User: The target is a DUF6318 domain-containing protein from Geodermatophilaceae.

Target sequence: MTRRWALHVAACLLAGAAVLTGCSEKQAASGSLPTTSSAEPTEDALPPLGPEDLPMPDEARTQDAAGAEAFVRYYIELINRTSTVMDAQPLRDFSDGCRDCDRIAGSIEQDAAAGKTYSGGEITVLGVGEPLMKTGTASMALQVDQAALNVLDASGAIDQEDSSGAYLGLSGGAAVRWNESTDSWLMTALTLE

Starting minibinder sequence: MEEFLEKFKKLYKKVKKGPTEELKKEFYKLLQEMVDDFDDPDDEEFQEVLFGLLILYQKIWNQ

Predicted complex (target, then binder):
């Protein structure tokens, strides 16, 4: 079932499709861990999750099909966030046992360590299939577009081998698991082909 | 797993003749049965099969 080119290329594209800009801030935004003494207003409010510049929306914080879909859309935005911040930590923070999530994060970390940056590569979710629910888990199909990606090396030159054109109508899947301790989801599998 | 794949194969033959809302519901129900029956949701082979079938489902009915 899995298309080798799509899986391999999608993994590379996601790693390379994360962001390119003159990277300025790498760690600060990713230090978004729970906890804070600031302003928890009421007993109905959930503690904030996610980086301060891209907090997890409340609609992703429900244990149902709608919440699972919203979380998957949020995770894609965390990938897109790397277009402005070469910081993969949220991709690890909000995944558990997700091989492709780890591969994407690792590629971003490797490129950041090599002084590379990204330009373009934005993933737009065209649709999310009806989530297939089981106790504490959800699985769903995805359809996305991905904008052309330029990877810049440390000298600012375009790395043509790691760069790519746009991809339209990519199909994929996502699986998520509910985390009771945080009242949120974790990505457990992600494929874009 | 082989038993479910045979059921999906037979169902897909009907879908190729004409996808209908009744077949859509039957396909989705069979997906749910497969997931409910499988003990290890983190198994890589299971996830690969599940995603392939979910993608096919979306391609047939959500295009």
């Amino acid at each position: 079932m899995t298309r080798r080119w799509a899986l391999h290329v999608a993994a590379c594209l996601l790693a390379g499709a994360a962001v390119l800009t003159g990277c300025s801030e790498k760690q600060a935004a990713s230090g978004s861990l729970p906890t804070t003494s600031s302003a928890e207003p009421t007993e109905d409010a959930l503690p904030p999750l996610g980086p301060e510049d891209l907090p997890m929306p409340d609609e992703a914080r429900t244990q149902d099909a709608a919440g699972a879909e919203a979380f998957v859309r949020y995770y894609i935005e965390l990938i897109n966030r790397t277009s402005t911040v070469m910081d993969a930590q949220p991709l690890r923070d909000f995944s558990d046992g997700c091989r492709d999530c780890d591969r994407i994060a690792g590629s971003i970390e490797q490129d950041a360590a090599a002084g590379k940056t990204y330009s373009g590569g934005e993933i737009t979710v065209l649709g999310v299939g009806e989530p297939l629910m089981k106790t504490g888990t959800a699985s769903m199909a995805l359809q996305v577009d991905q904008a052309a990606l330029n990877v810049l090396d440390a000298s600012g030159a375009i790395d043509q081998e790691d760069s790519s054109g746009a991809y339209l109508g990519l199909s994929g899947g996502a699986a998520v698991r509910w985390n009771e301790s945080t009242d949120s989801w974790l990505m457990t599998a992600l494929t874009l082909e | 797993m082989e038993e479910f794949l045979e059921k999906f194969k037979k169902l897909y033959k009907k879908v190729k003749k004409g996808p209908t809302e009744e077949l859509k519901k039957e396909f989705y129900k069979l997906l749910q049965e497969m997931v409910d029956d499988f003990d290890d949701p983190d198994d890589e082979e299971f996830q690969e099969v599940l995603f392939g079938l979910l993608i096919l489902y979306q391609k047939i009915w959500n295009q």

All structures and binding effects here are computed, not measured. For round 1, evaluate the effect of D36L/F51V on the binder's affinity.

Expert: Predicted affinity decreases. F51, on binder helix 3, lies across target G173, A174, A175, A189 and T191; valine keeps only G173, and the binder shifts. L36, like D36, only grazes the target. Losing the ring probably matters, though the two mutations are not separated.

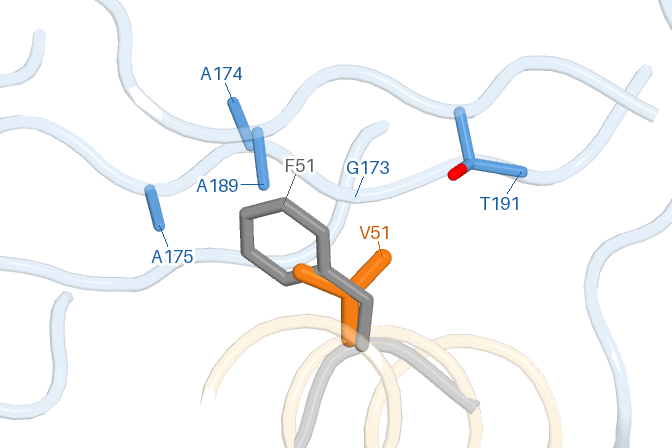
F51V near target G173, A175 and T191, with the old side chain gray, the new one orange and target residues blue. Throughout, dashed lines are the polar contacts of just the one model drawn; the description keeps to bonds found in a majority of the models.

User: Is N62I predicted to be the better binder?

Expert: No, it is predicted worse than the start. Binder loop residue N62 brushes target G129, while isoleucine finds no lasting contact. So faint a contact hardly explains the loss.

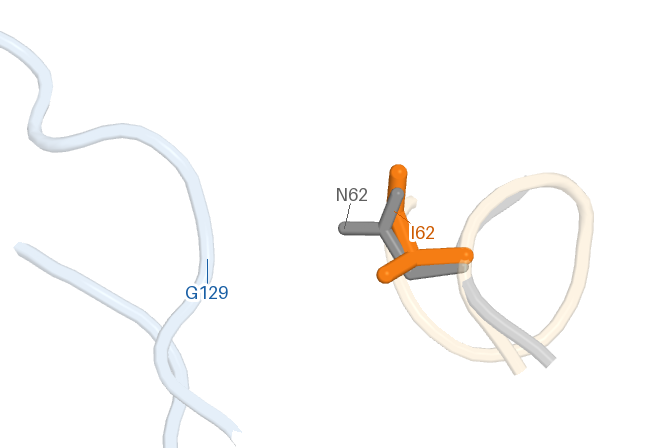
N62I beside target G129.

User: What verdict would you give Q58L?

Expert: Neutral; predicted binding is flat. On binder helix 3, Q58 rests against target A141. Leucine also reaches G129 and Q143, without evident benefit.

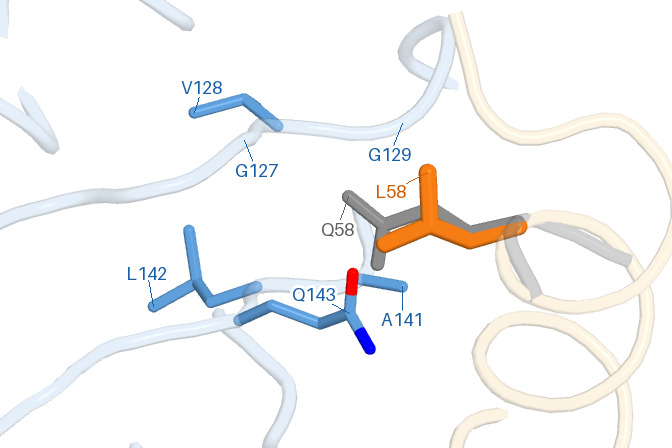
Q58L with target G129, A141 and Q143.

User: How does Q32V affect affinity?

Expert: It has no discernible effect on computed affinity. Q32, on binder helix 2, leans on target L132. Valine only skims it and the binder repositions, suggesting this packing is dispensable.

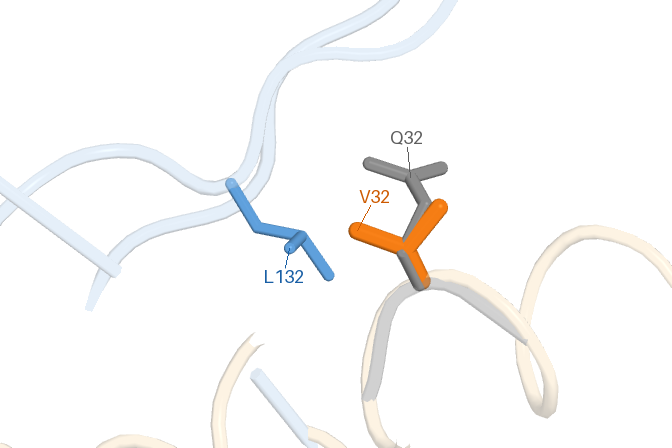
Q32V beside target L132.

User: Is F51Y expected to bind better?

Expert: No, it is predicted worse. Tyrosine keeps target G173, A174 and T191 and adds G172, but loses A175 and A189 as the binder moves. Its hydroxyl may be a poor match for this largely nonpolar patch.

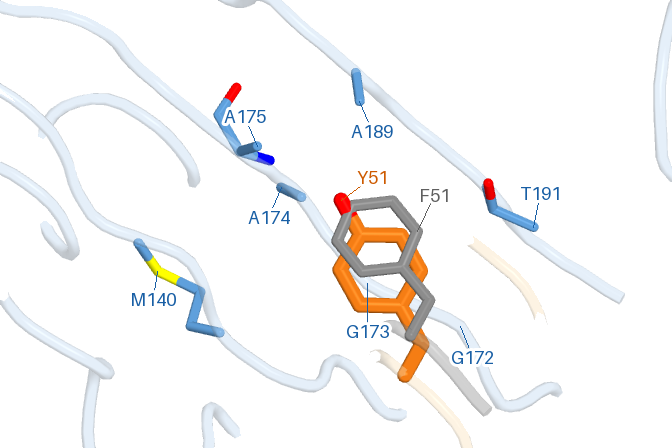
F51Y with target G172 to A175, A189 and T191.

User: What is your verdict on D36P/L54F?

Expert: Strongly unfavourable; predicted binding falls far below the start. Binder D36 grazes target K134, and L54 nestles against target S139 and M140. The variant cannot be placed reliably, so its contacts are unknown. Proline could disrupt helix 2, or phenylalanine could crowd the interface.

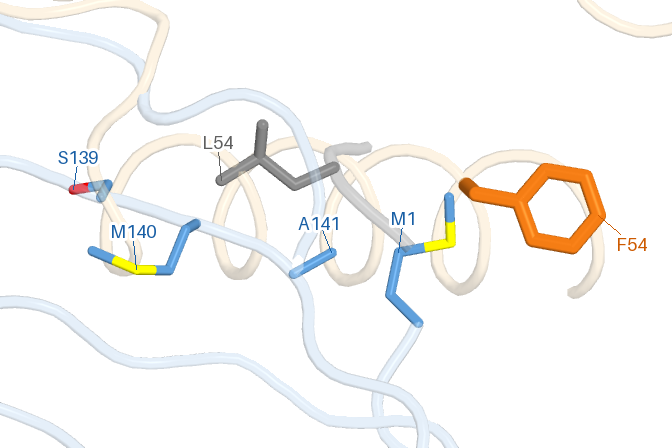
L54F overlaid on the earlier pose, with target S139, M140 and A141.

User: Evaluate the effect of Q58W on affinity.

Expert: Predicted affinity is about unchanged. Tryptophan extends from target A141 to G127, V128, G129, L142 and Q143. As with leucine, covering more of this surface brings no apparent reward.

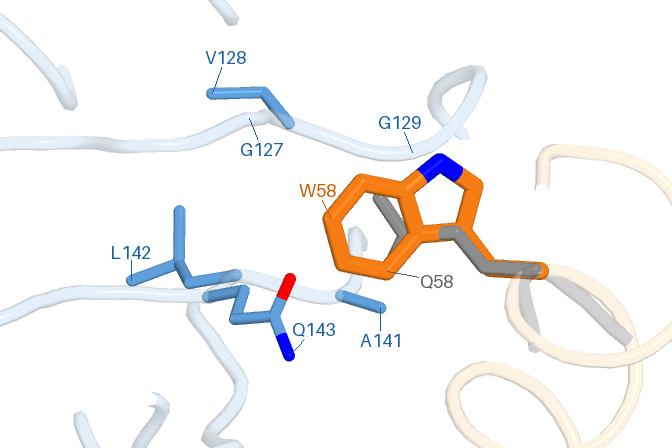
Q58W with target G127 to G129 and A141 to Q143.

User: Does L54T make a better binder?

Expert: No, it is predicted far worse. Threonine trades leucine's contacts with target S139 and M140 for A141, and a new salt bridge from binder D42 to target R177 does not compensate. Helix 3 probably needs leucine's nonpolar reach here.

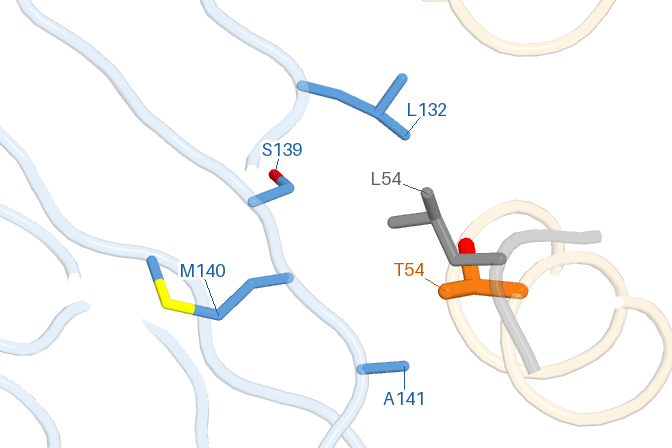
L54T with target L132, S139, M140 and A141.

User: How would you judge L31Y?

Expert: Very unfavourable; computed binding drops steeply. L31, on binder helix 2, makes a hydrophobic contact with target L132. The variant has no dependable binding arrangement, so crowding by the larger ring is only a possibility.

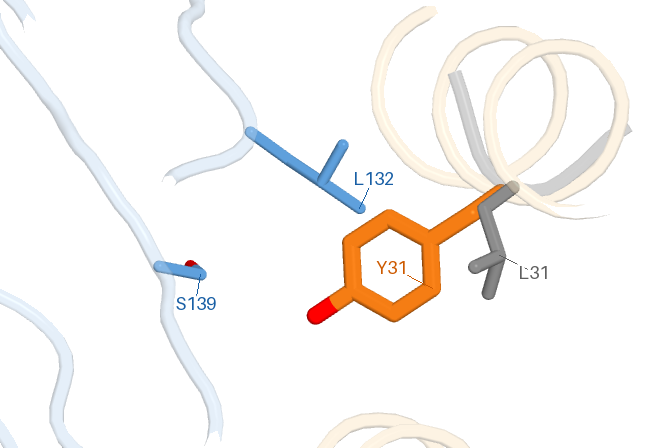
L31Y with target L132 and S139.

User: What does N62L do to affinity?

Expert: Predicted affinity decreases. The light touch on target G129 disappears and the binder shifts. Both hydrophobic replacements fare poorly, so this end of the binder may prefer a polar residue, though the contacts say little.

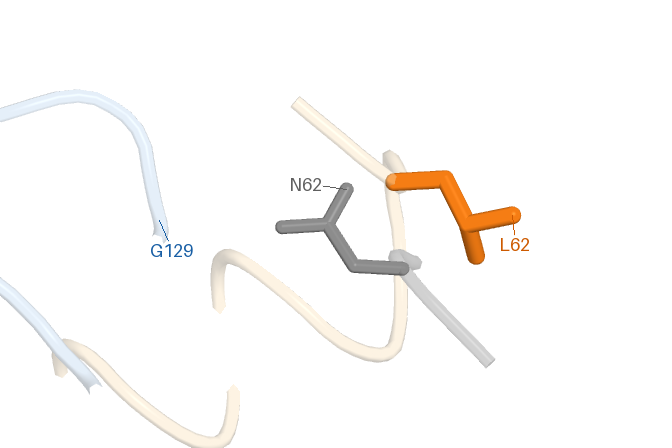
N62L beside target G129.

User: Is L50Y predicted to improve on the best design so far?

Expert: No, it is predicted much worse. L50, on binder helix 3, lightly touches target L132 and S139. Tyrosine hydrogen-bonds to S139, but the binder moves: its Y28 loses target E130 and P131, and its L31 loses target L132. The bulky ring may lever helix 2 out of place.

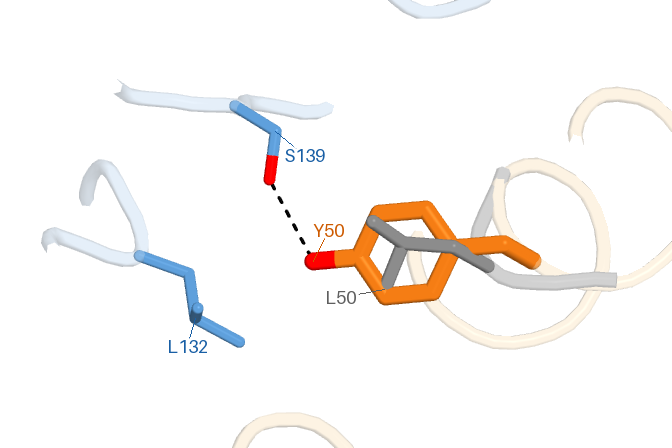
L50Y with target L132 and S139.

User: What verdict does D36W get?

Expert: Neutral; modelled binding stays level. Tryptophan settles against target K134, which aspartate only grazes, and the binder adjusts its position. The extra packing appears to add little.

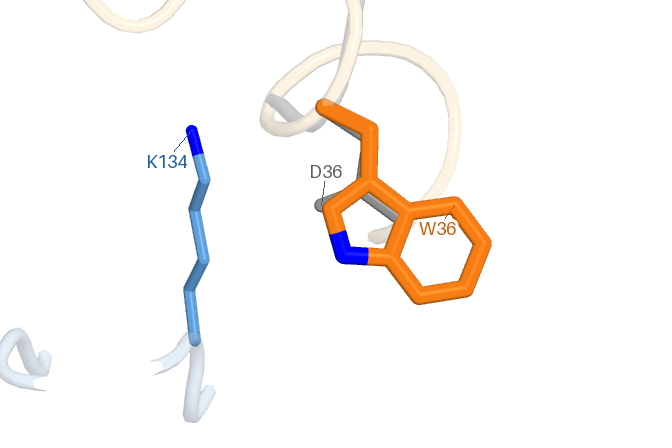
D36W beside target K134.

User: Evaluate how L54S changes affinity.

Expert: Predicted affinity decreases. Serine gives up target S139 and M140 and merely brushes L132 and A141, although binder D42 again pairs with target R177. This too suggests a need for leucine's packing, but the contacts do not explain why threonine costs more.

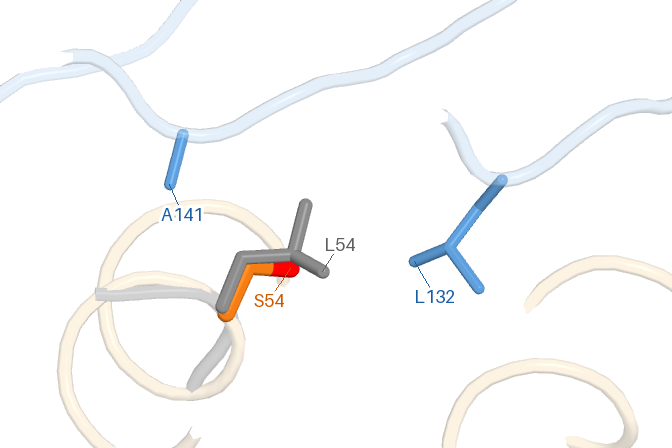
L54S with target L132 and A141.

User: Is V35Y the better binder?

Expert: Yes, it is predicted better and replaces the start as the best design so far. V35, on binder helix 2, touches target L132 and K134, with a backbone hydrogen bond to K134. Tyrosine keeps these, spreads onto M133, A138 and S139, and hydrogen-bonds to T137 and the backbone of A138. Binder Q47 also gains a hydrogen bond to target S139. A ring with a polar tip seems well suited to strands offering both packing surface and bonding partners.

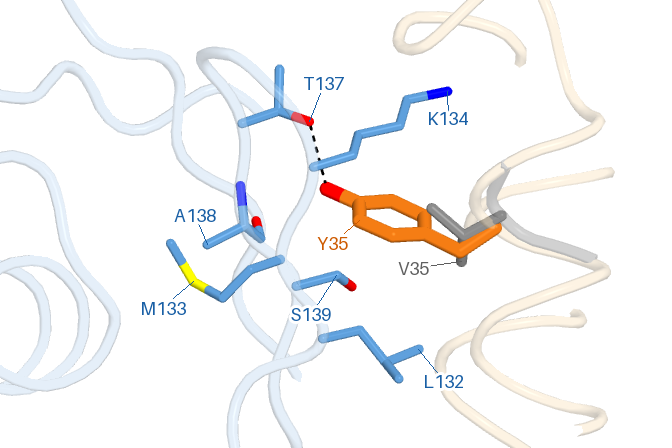
V35Y with target L132 to K134 and T137 to S139.

User: What verdict would you give Q47I/L50N on top of V35Y?

Expert: Favourable; predicted binding goes up, and both mutations carry forward. On binder helix 3, position 47 exchanges its hydrogen bond to target S139 for nonpolar contact with A189. Position 50 leaves target L132 and takes over the bond to S139 as the binder resettles. The swap may match each side chain to its surroundings, but neither mutation can be credited alone.

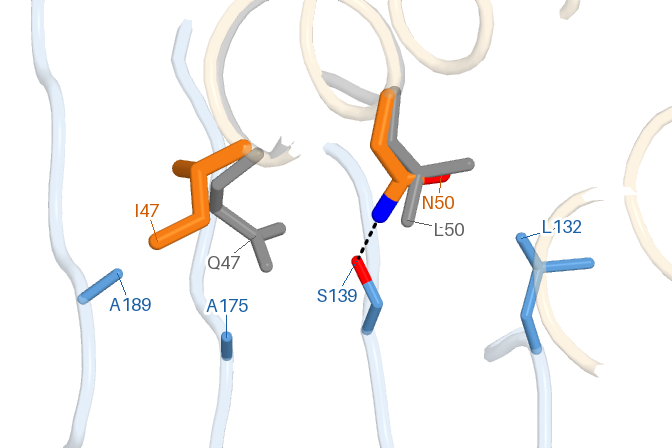
Q47I/L50N with target L132, S139, A175 and A189.

User: Evaluate the effect of adding F38A.

Expert: Predicted affinity increases, so F38A is kept. This binder loop residue hydrogen-bonds to target K134 through its backbone with either side chain. The binder shifts, and its D42 now touches and hydrogen-bonds to target T188. Removing the ring may let the loop sit more comfortably.

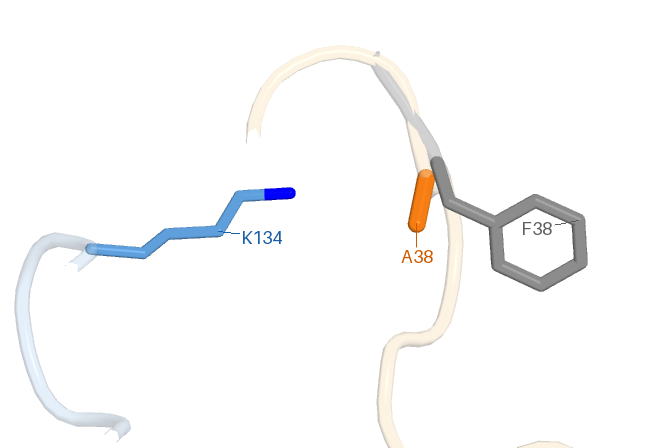
F38A beside target K134.

User: Does adding E48Y/Q58W give a better binder?

Expert: No, it is predicted far worse than the best design so far. Binder position 48 has no stable target contact before or after. W58 keeps target A141 and adds G127, V128, G129 and Q143, but the binder moves, and its D42 loses both target T188 and a salt bridge to R177. Those losses may explain the drop. Q58W was neutral only in the starting design, so the blame cannot be assigned to E48Y alone.

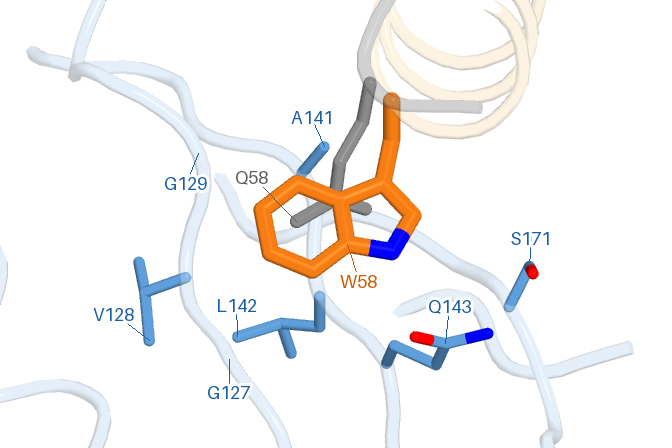
Q58W with target G127 to G129, A141 to Q143 and S171.

User: Which design is best overall?

Expert: The V35Y/F38A/Q47I/L50N variant, which has a confidently modelled interface and is predicted to bind far better than the start.

Its sequence: MEEFLEKFKKLYKKVKKGPTEELKKEFYKLLQEMYDDADDPDDEEFIEVNFGLLILYQKIWNQ

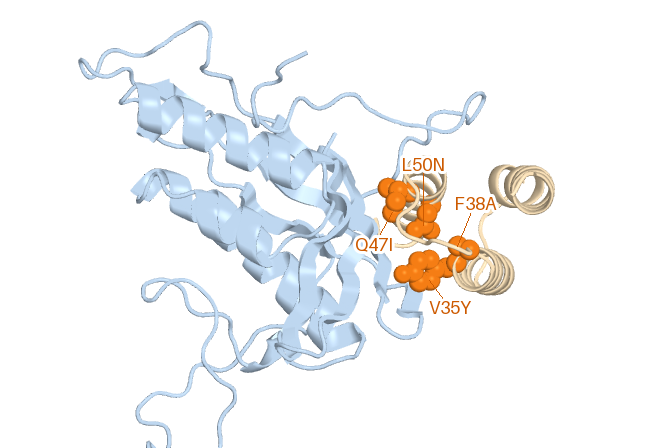
The final complex, with the target pale blue, the binder pale orange and side chains that differ from the start as orange spheres.

User: What does this target want from a binder?

Expert: The predictions favour two helices fitted closely against the target's strands. On binder helix 2, Y28, L31 and Y35 gather around target L132, with tyrosine at 35 adding both packing and hydrogen bonds around target T137 and A138.

On helix 3, they favour phenylalanine at 51 over the target's glycine- and alanine-rich patch, and leucine at 54 against target S139 and M140. Nonpolar I47 and polar N50 are favoured as a pair, facing target A189 and S139. In the binder loop, alanine is preferred to phenylalanine at 38. Nearby, acidic D42 and E44 meet target R177 and R99, though neither is tested by mutation.

The predictions argue against tyrosine at binder positions 31, 50 or 51, small polar residues at 54, and leucine or isoleucine at 62. Larger hydrophobic side chains at 36 or 58 cover more of the target, but on their own bring no predicted gain.